Side-chain requirements of a nanobody against an Amycolatopsis SAF domain-containing protein

The starting design is a nanobody that sits against strands and loops of its target, a SAF domain-containing protein from Amycolatopsis, using all three complementarity-determining regions (CDRs). All structures and outcomes here are computational predictions from a structural model, plausible but not verified by experiment.

Target sequence: MAEVSVFAVYESSTGNVVGAVKAIGTPVPAAEALVGAALPVRLSLKSGEVVTLSLAGRELAVHEADDQPAVFVEPLAYGVTRVPGQPAKPALAKLAKLPAPKFDGAGLLVTVPDKTSEPLAVFALVSEGGDTLPLSGTIKEGNDSVSLPVTVSAGAHAVLTLVAGRAGRLDEVGK

Starting nanobody: QVQLQESGGGLVQPGGSLRLSCAASGTSDVLVSMGWYRQAPGKERELVASIRFGYFEEYAESVEGRFTISRDNVKNTLYLQMNSLKPEDTAMYYCRDLLTGSWGQGTQVTVSS

Here is the predicted structure of the unmutated complex.
């Protein structure tokens, strides 16, 4: 009888979990087999509009999650990251939240609560009409923010924000 | 736009060593998630080694113990030290920035019998 296994699907460059699945059998399936090539993320805006963000083109990876079933309930709260006391190997962990992003004069401002002691990878998806705009950058050592260059129309946008070592977020952000 | 340039490839005898370099330009960001891939004739491009989140190293089973990935944050340069080279390591080697998805142009490694 094949065993049921739980897998977290994470965005490879940040380690942030973007999905979770149950699968039957072995071996460990490829991320694309679990969630498809585009992995849609949906947000209902205050207007009632449903916006879909696409992770198409992102390298995704899998991590076993049999011992963390809460990953199904709130996958964005989790990431593959360094765990205190175990610096040699990353593990799946529930991560601390970050502030909501906002648009500034240079683009999408992404902030962490405290200045970082190491560079942190940042990836974001921003809705613009029917399109998904992928953004990337790094919060440099000694900084607590980065502005990701982007130009979007006035109004509400769905924004997925992933920061290495922090819980991801999905927000409606006004321009 | 991140631009990546590989160097250090060449012809080497089995058992020999090479060190590949991948210099990044077009950004002031430290590139903390990067990888080396290779493509042999008639085969698909495959991951050889990656360094992610600034520290997490992974290796393909076929190269583990022989290859070492590293990076120099000041020079924004990724390295692949390849030891105990075998004819099956012959391939075009590419570096990639995992965050942006950008690829380098490749450098040829040929291990002659």
């Amino acid at each position: 009888m094949a065993e049921v296994s739980v897998f977290a699907v994470y965005e490879s460059s940040t380690g942030n979990v973007v999905g979770a699945v149950k699968a039957i059998g072995t071996p460990v399936p490829a991320a694309e087999a679990l969630v498809g090539a585009a992995l849609p993320v949906r947000l209902s805006l205050k207007s009632g509009e449903v916006v879909t963000l696409s992770l198409a083109g992102r390298e995704l990876a899998v991590h076993e999650a049999d011992d963390q079933p809460a990953v199904f309930v709130e996958p964005l709260a989790y990431g593959v990251t360094r765990v205190p006391g175990q610096p040699a190997k990353p593990a799946l962990a529930k991560l601390a939240k970050l502030p909501a992003p906002k648009f500034d004069g240079a683009g999408l401002l992404v902030t962490v609560p405290d200045k970082t002691s190491e560079p942190l990878a940042v990836f974001a998806l921003v809705s613009e009409g029917g399109d998904t705009l992928p953004l990337s950058g790094t919060i440099k050592e000694g900084n607590d923010s980065v502005s990701l260059p982007v130009t979007v129309s006035a109004g509400a946008h769905a924004v997925l924000t992933l920061v290495a070592g922090r819980a991801g977020r999905l927000d409606e952000v006004g321009k | 736009q991140v631009q990546l340039q590989e160097s250090g490839g060449g012809l080497v005898q089995p058992g020999g060593s090479l060190r590949l370099s991948c210099a990044a330009s077009g950004t002031s960001d430290v590139l903390v998630s990067m990888g080396w891939y290779r493509q042999a004739p008639g085969k698909e491009r495959e991951l050889v080694a990656s360094i992610r989140f600034g520290y997490f190293e992974e290796y393909a089973e076929s190269v583990e113990g022989r290859f070492t990935i590293s990076r120099d944050n000041v020079k924004n340069t990724l390295y692949l030290q390849m030891n105990s080279l075998k004819p099956e390591d012959t391939a075009m080697y590419y570096c990639r920035d995992l965050l942006t998805g950008s690829w380098g142009q490749g450098t040829q490694v040929t291990v002659s019998s």

Numbering is sequential along each chain and follows no antibody scheme; residues belong to the nanobody unless assigned to the target. CDR1 rests on target Ser13, Pro119, Thr138 and Lys140, while CDR2 spans the region from target Tyr10 to Gly15 and reaches target Arg82 and Pro90. In CDR3, the backbones of Leu98 and Leu99 hydrogen-bond to target Arg58. Arg96 forms a salt bridge with target Glu59, which also hydrogen-bonds to framework Tyr37.

1. The first variant combines p.Asp29Thr, p.Arg52Tyr and p.Tyr55Asp. In CDR1, Asp29 lies against target Thr138. In CDR2, Arg52 hydrogen-bonds to target Tyr10 and Ser12, while Tyr55 rests on target Arg82 and Pro90 and bonds to the former's backbone. The variant ranks far worse than the starting design, which remains the current lead. No reliable pose emerges, and the three effects cannot be separated.

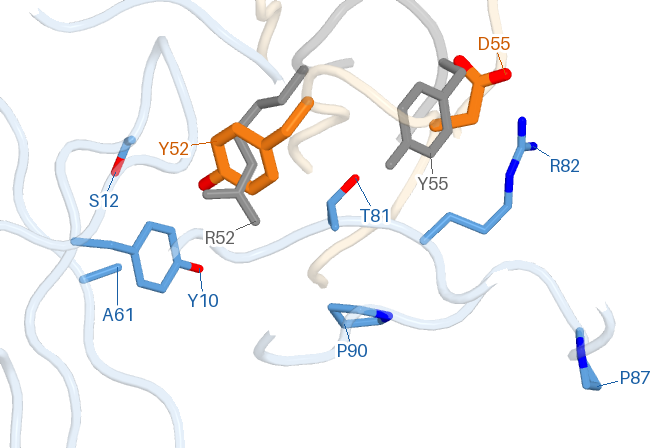
The p.Arg52Tyr and p.Tyr55Asp sites near target Tyr10, Ser12, Arg82 and Pro90, with old side chains gray, new ones orange and target residues blue. Here and below, any dashes link polar atoms that lie close in one sampled model; the text counts only contacts that most of the models share.

2. Mutation p.Leu99Ile alters a CDR3 side chain nestled against target Ser13, Ala121, Ser136 and Gly137. It ranks far worse, and the nanobody cannot be placed with confidence. Isoleucine matches leucine in size but branches nearer the backbone, suggesting that shape matters here as well as hydrophobicity.

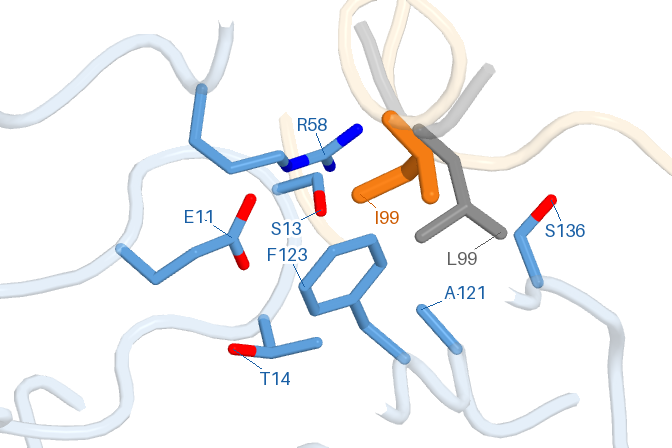
Mutation p.Leu99Ile, overlaid on the earlier pose, beside target Ser13, Arg58, Ala121 and Phe123.

3. With p.Leu99Tyr, an aromatic ring replaces the same leucine between target Ser13 and Ala121. This also ranks far worse, leaving the pose uncertain. Tyrosine may be too long and rigid for the space.

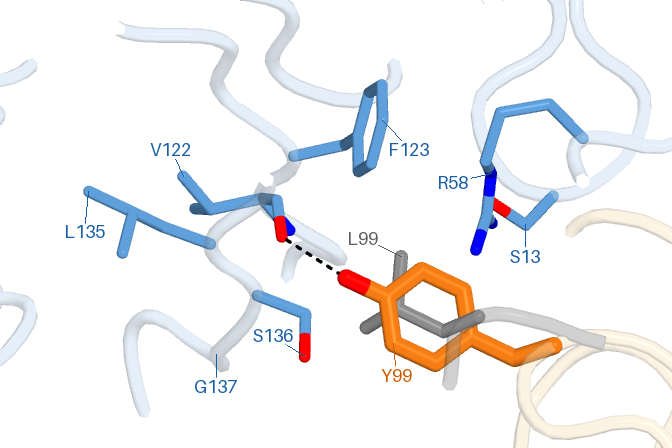
Mutation p.Leu99Tyr among target Ser13, Phe123, Ser136 and Gly137.

4. In CDR2, p.Phe53Ile replaces a ring lying across target Ser13, Thr14 and Gly15. The variant ranks better and becomes the current lead. Ile53 only grazes target Glu118, but the nanobody shifts: Asp29 gains a salt bridge with target Lys140, Arg52 bonds to the backbone of target Ser12, and Tyr55 meets target Leu120. Ser28 loses its hydrogen bond to target Lys140, Arg52 its bond to target Tyr10, and Asp29 its contact with target Thr138. The benefit probably comes from this repositioning, since isoleucine itself touches so little.

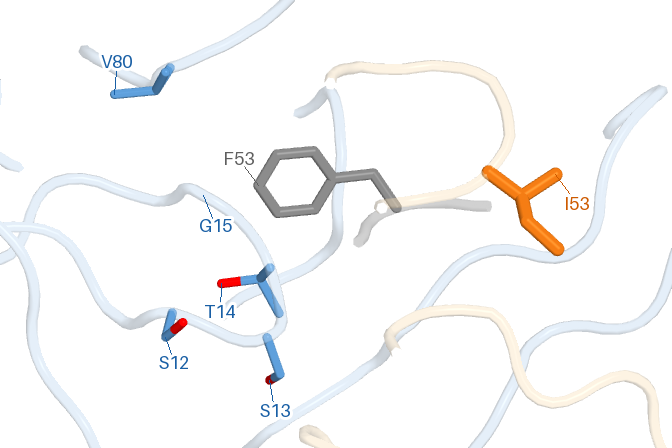
Mutation p.Phe53Ile beside target Ser13, Thr14 and Gly15.

5. Next come p.Ser33Asn, p.Arg52Met and p.Leu99Val together. Ser33 in CDR1 touches target Ser13 and hydrogen-bonds to its backbone, Arg52 bonds to target Ser12, and Leu99 fills the site by target Ala121. The combination ranks far worse and has no dependable pose. Methionine cannot reproduce arginine's hydrogen bonds and valine has less reach than leucine, but any of the three mutations could be responsible.

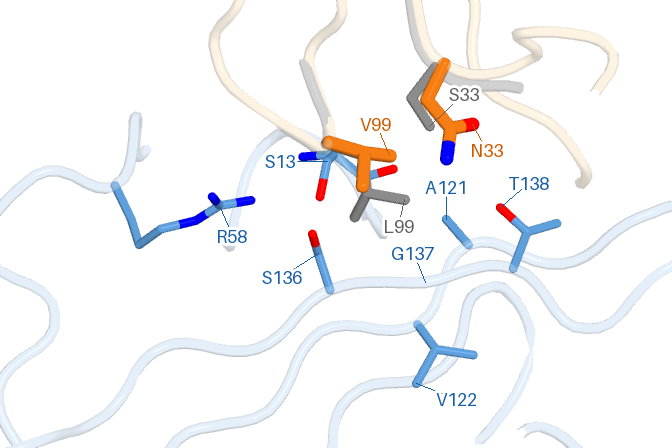
Mutations p.Leu99Val and p.Ser33Asn, overlaid on the earlier pose, near target Ser13, Arg58 and Ala121.

6. Mutation p.Ile53His puts a polar ring where isoleucine brushes target Glu118. The result ranks far worse than the current lead, with no trustworthy placement. Isoleucine's slight contact does not explain so large a fall; histidine may fit poorly among its present CDR2 neighbours.

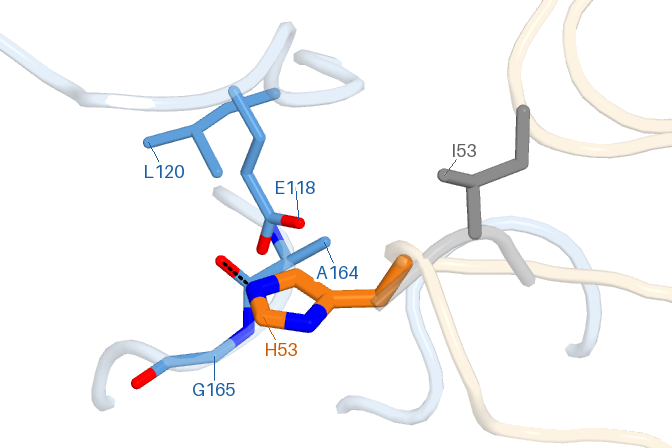
Mutation p.Ile53His with target Glu118, Leu120 and Ala164.

7. This variant carries p.Tyr55Asp, p.Leu98Asn and p.Thr100Gly. Tyr55 now lies on target Leu120, Ala164 and Gly165, hydrogen-bonding to the backbone of target Ala164 and, through its own backbone, to target Arg82. Leu98 contacts target Ser13 and Arg58, and Thr100 in CDR3 skims target Ser136. The variant ranks far worse, and its pose is unresolved. Reduced hydrophobic contact or a more flexible CDR3 could contribute, though neither is tested alone.

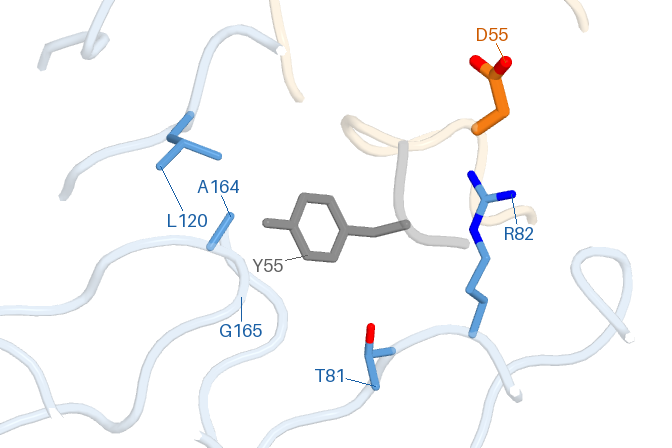
Mutation p.Tyr55Asp, overlaid on the earlier pose, near target Arg82, Leu120 and Ala164.

8. Mutations p.Glu57Phe, p.Leu98Gln and p.Leu99Trp replace a CDR2 glutamate that lightly touches target Ala88 and Pro90, and both leucines adjoining target Ser13 and Arg58. Together they rank far worse, giving no credible pose. Tryptophan's bulk is a plausible cause given the sensitivity of position 99, but the other mutations may share the cost.

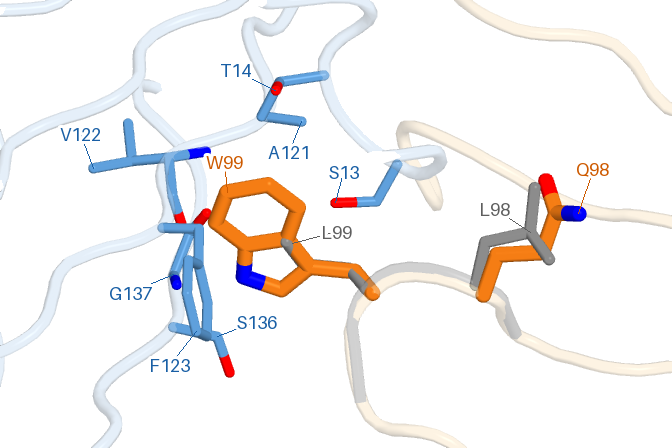
Mutations p.Leu99Trp and p.Leu98Gln, overlaid on the earlier pose, beside target Ser13, Ala121 and Phe123.

9. Mutation p.Asp29Gln substitutes a longer, neutral side chain for the aspartate paired with target Lys140. It ranks far worse, and the placement becomes uncertain. Glutamine can hydrogen-bond but cannot form a salt bridge, so the charge pair probably helps hold the shifted pose.

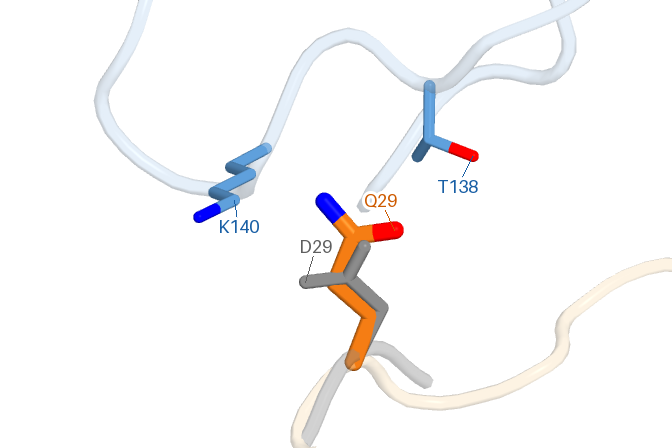
Mutation p.Asp29Gln, overlaid on the earlier pose, with target Thr138 and Lys140.

10. Here p.Ser33His accompanies p.Ile53Gly and p.Gly54Asp. Ser33 bonds to the backbone of target Ser13, whereas Ile53 and Gly54 merely brush target Glu118, with Gly54 also grazing target Arg82. The variant ranks far worse and cannot be positioned reliably. Crowding at position 33 and altered CDR2 flexibility are both possible explanations.

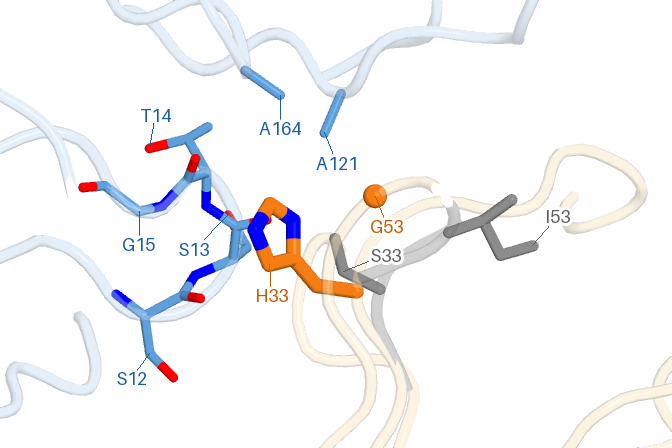
Mutations p.Ser33His and p.Ile53Gly, overlaid on the earlier pose, near target Ser13, Thr14 and Ala164.

11. Mutations p.Ser33Gly, p.Tyr55His and p.Leu99Phe change one residue in each CDR, at contacts with target Ser13, Leu120 and Ala121 respectively. This set ranks far worse, again without a clear pose. Glycine removes a hydrogen-bonding hydroxyl and phenylalanine may crowd the leucine site, although no single cause is isolated.

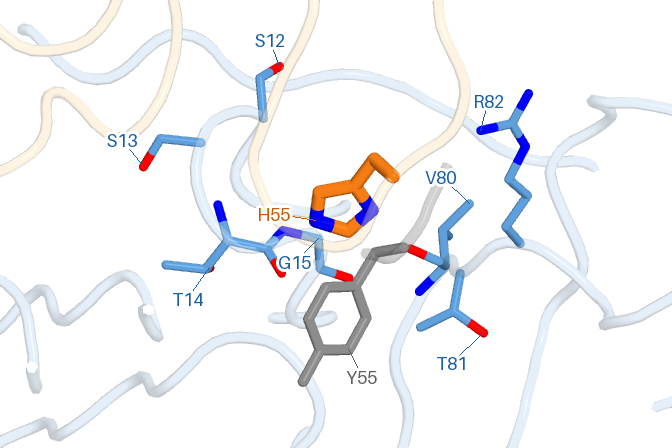
Mutation p.Tyr55His with target Ser13, Val80, Thr81 and Arg82.

12. Mutation p.Tyr55Arg exchanges the ring resting on target Leu120, Ala164 and Gly165 for a flexible, positive side chain. It ranks far worse. In a shifted pose, Arg55 forms a salt bridge with target Glu118 and still touches target Ala164, but tyrosine's other contacts disappear, as does a hydrogen bond from Arg52 to target Ser12. The new charge pair apparently fails to offset the rearrangement.

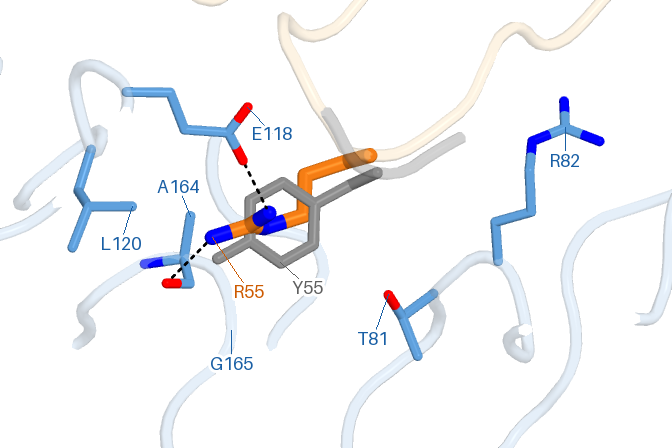
Mutation p.Tyr55Arg among target Arg82, Glu118, Leu120 and Ala164.

13. On its own, p.Ser33Gln lengthens the side chain that bonds to the backbone of target Ser13. The variant ranks far worse and lacks a convincing pose. Glutamine remains polar, which suggests that this close approach needs serine's short reach.

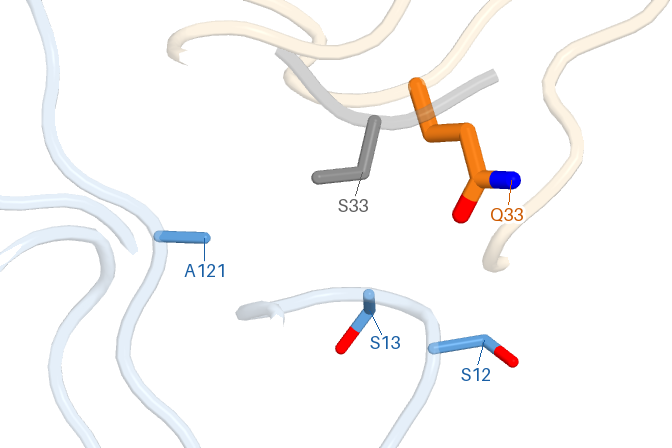
Mutation p.Ser33Gln beside target Ser12, Ser13 and Ala121.

14. Within CDR2, p.Ile53His, p.Tyr55Asp and p.Phe56Leu occur together. Ile53 grazes target Glu118; Tyr55 engages target Arg82, Leu120, Ala164 and Gly165; and Phe56 lies against target Gly15, Val80, Thr81 and Pro90. This variant ranks better, and all three mutations pass into the current lead. His53 settles against target Glu118 and Ala164, Asp55 only skims target Arg82, and Leu56 contacts target Thr81, Arg82, Lys89 and Pro90. Arg52 trades its bonds to target Ser12 for one to the backbone of target Val80. Because p.Ile53His alone ranks far worse, its effect depends on its neighbours. Removing tyrosine may free room for histidine beside target Ala164, but the individual contributions remain unknown.

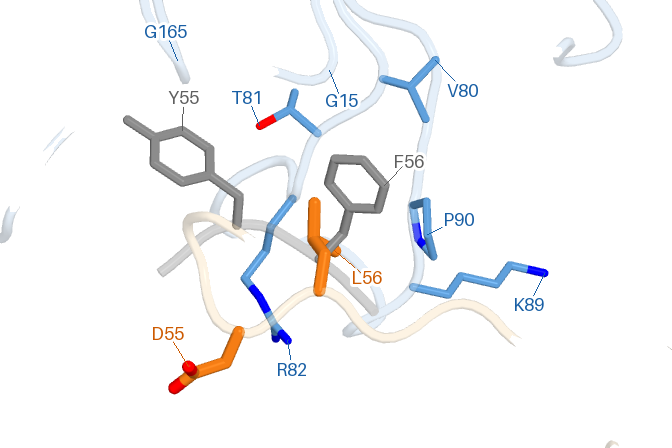
Mutations p.Phe56Leu and p.Tyr55Asp near target Thr81, Arg82, Lys89 and Pro90.

15. Mutations p.Arg52Tyr, p.Leu56Asn and p.Leu98His replace the arginine bonded to target Val80 and the leucines resting on target Pro90 and Ser13, respectively. The combination ranks far worse, with no secure pose, so the current lead stands. Making two hydrophobic contacts polar while removing arginine may cost too much at once.

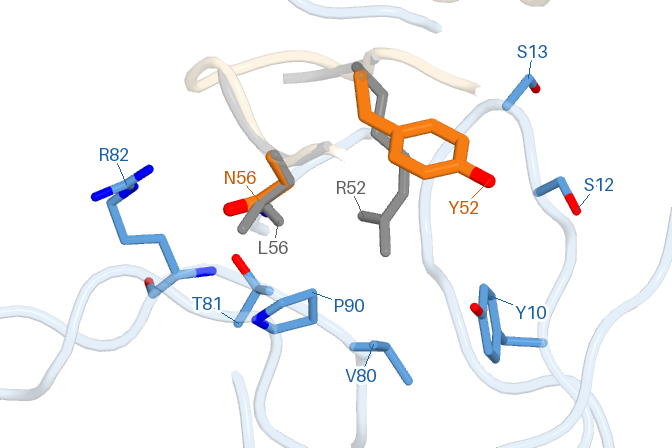
Mutations p.Arg52Tyr and p.Leu56Asn, overlaid on the earlier pose, near target Tyr10, Val80 and Pro90.

The best design overall is variant 14, which differs from the start by p.Phe53His, p.Tyr55Asp and p.Phe56Leu. It ranks far better than the starting design, and its interface is predicted with moderate confidence.

Final nanobody: QVQLQESGGGLVQPGGSLRLSCAASGTSDVLVSMGWYRQAPGKERELVASIRHGDLEEYAESVEGRFTISRDNVKNTLYLQMNSLKPEDTAMYYCRDLLTGSWGQGTQVTVSS

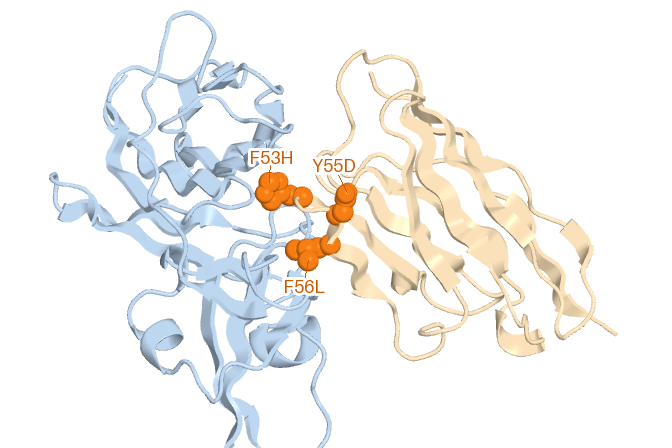
The final complex, with the target pale blue, the nanobody pale orange and side chains that differ from the start as orange spheres.

Against this target, the predictions favor leucine at position 99, fitted against target Ser13, Ala121, Phe123, Ser136 and Gly137; a small hydrogen-bonding serine at 33 beside target Ser13; and a negative aspartate at 29 opposite target Lys140. The best design also keeps the backbone bonds from Leu98 and Leu99 to target Arg58. Val30 and Val32 stay on target Pro119, and Tyr37 and Arg96 on target Glu59, although these four positions are never varied.

CDR2 offers the room for improvement. Here the predictions favor His53, Asp55 and Leu56 as a set, with a ring beside target Glu118 and Ala164 and an aliphatic side chain against target Pro90. Hydrogen bonds from Arg52, Gly54 and Glu58 to target Val80, Arg82 and Tyr10, respectively, complete this patch. The predictions disfavor β-branched or aromatic residues at 99, a longer side chain at 33, loss of charge at 29, arginine at 55, and histidine at 53 without the accompanying changes to its loop.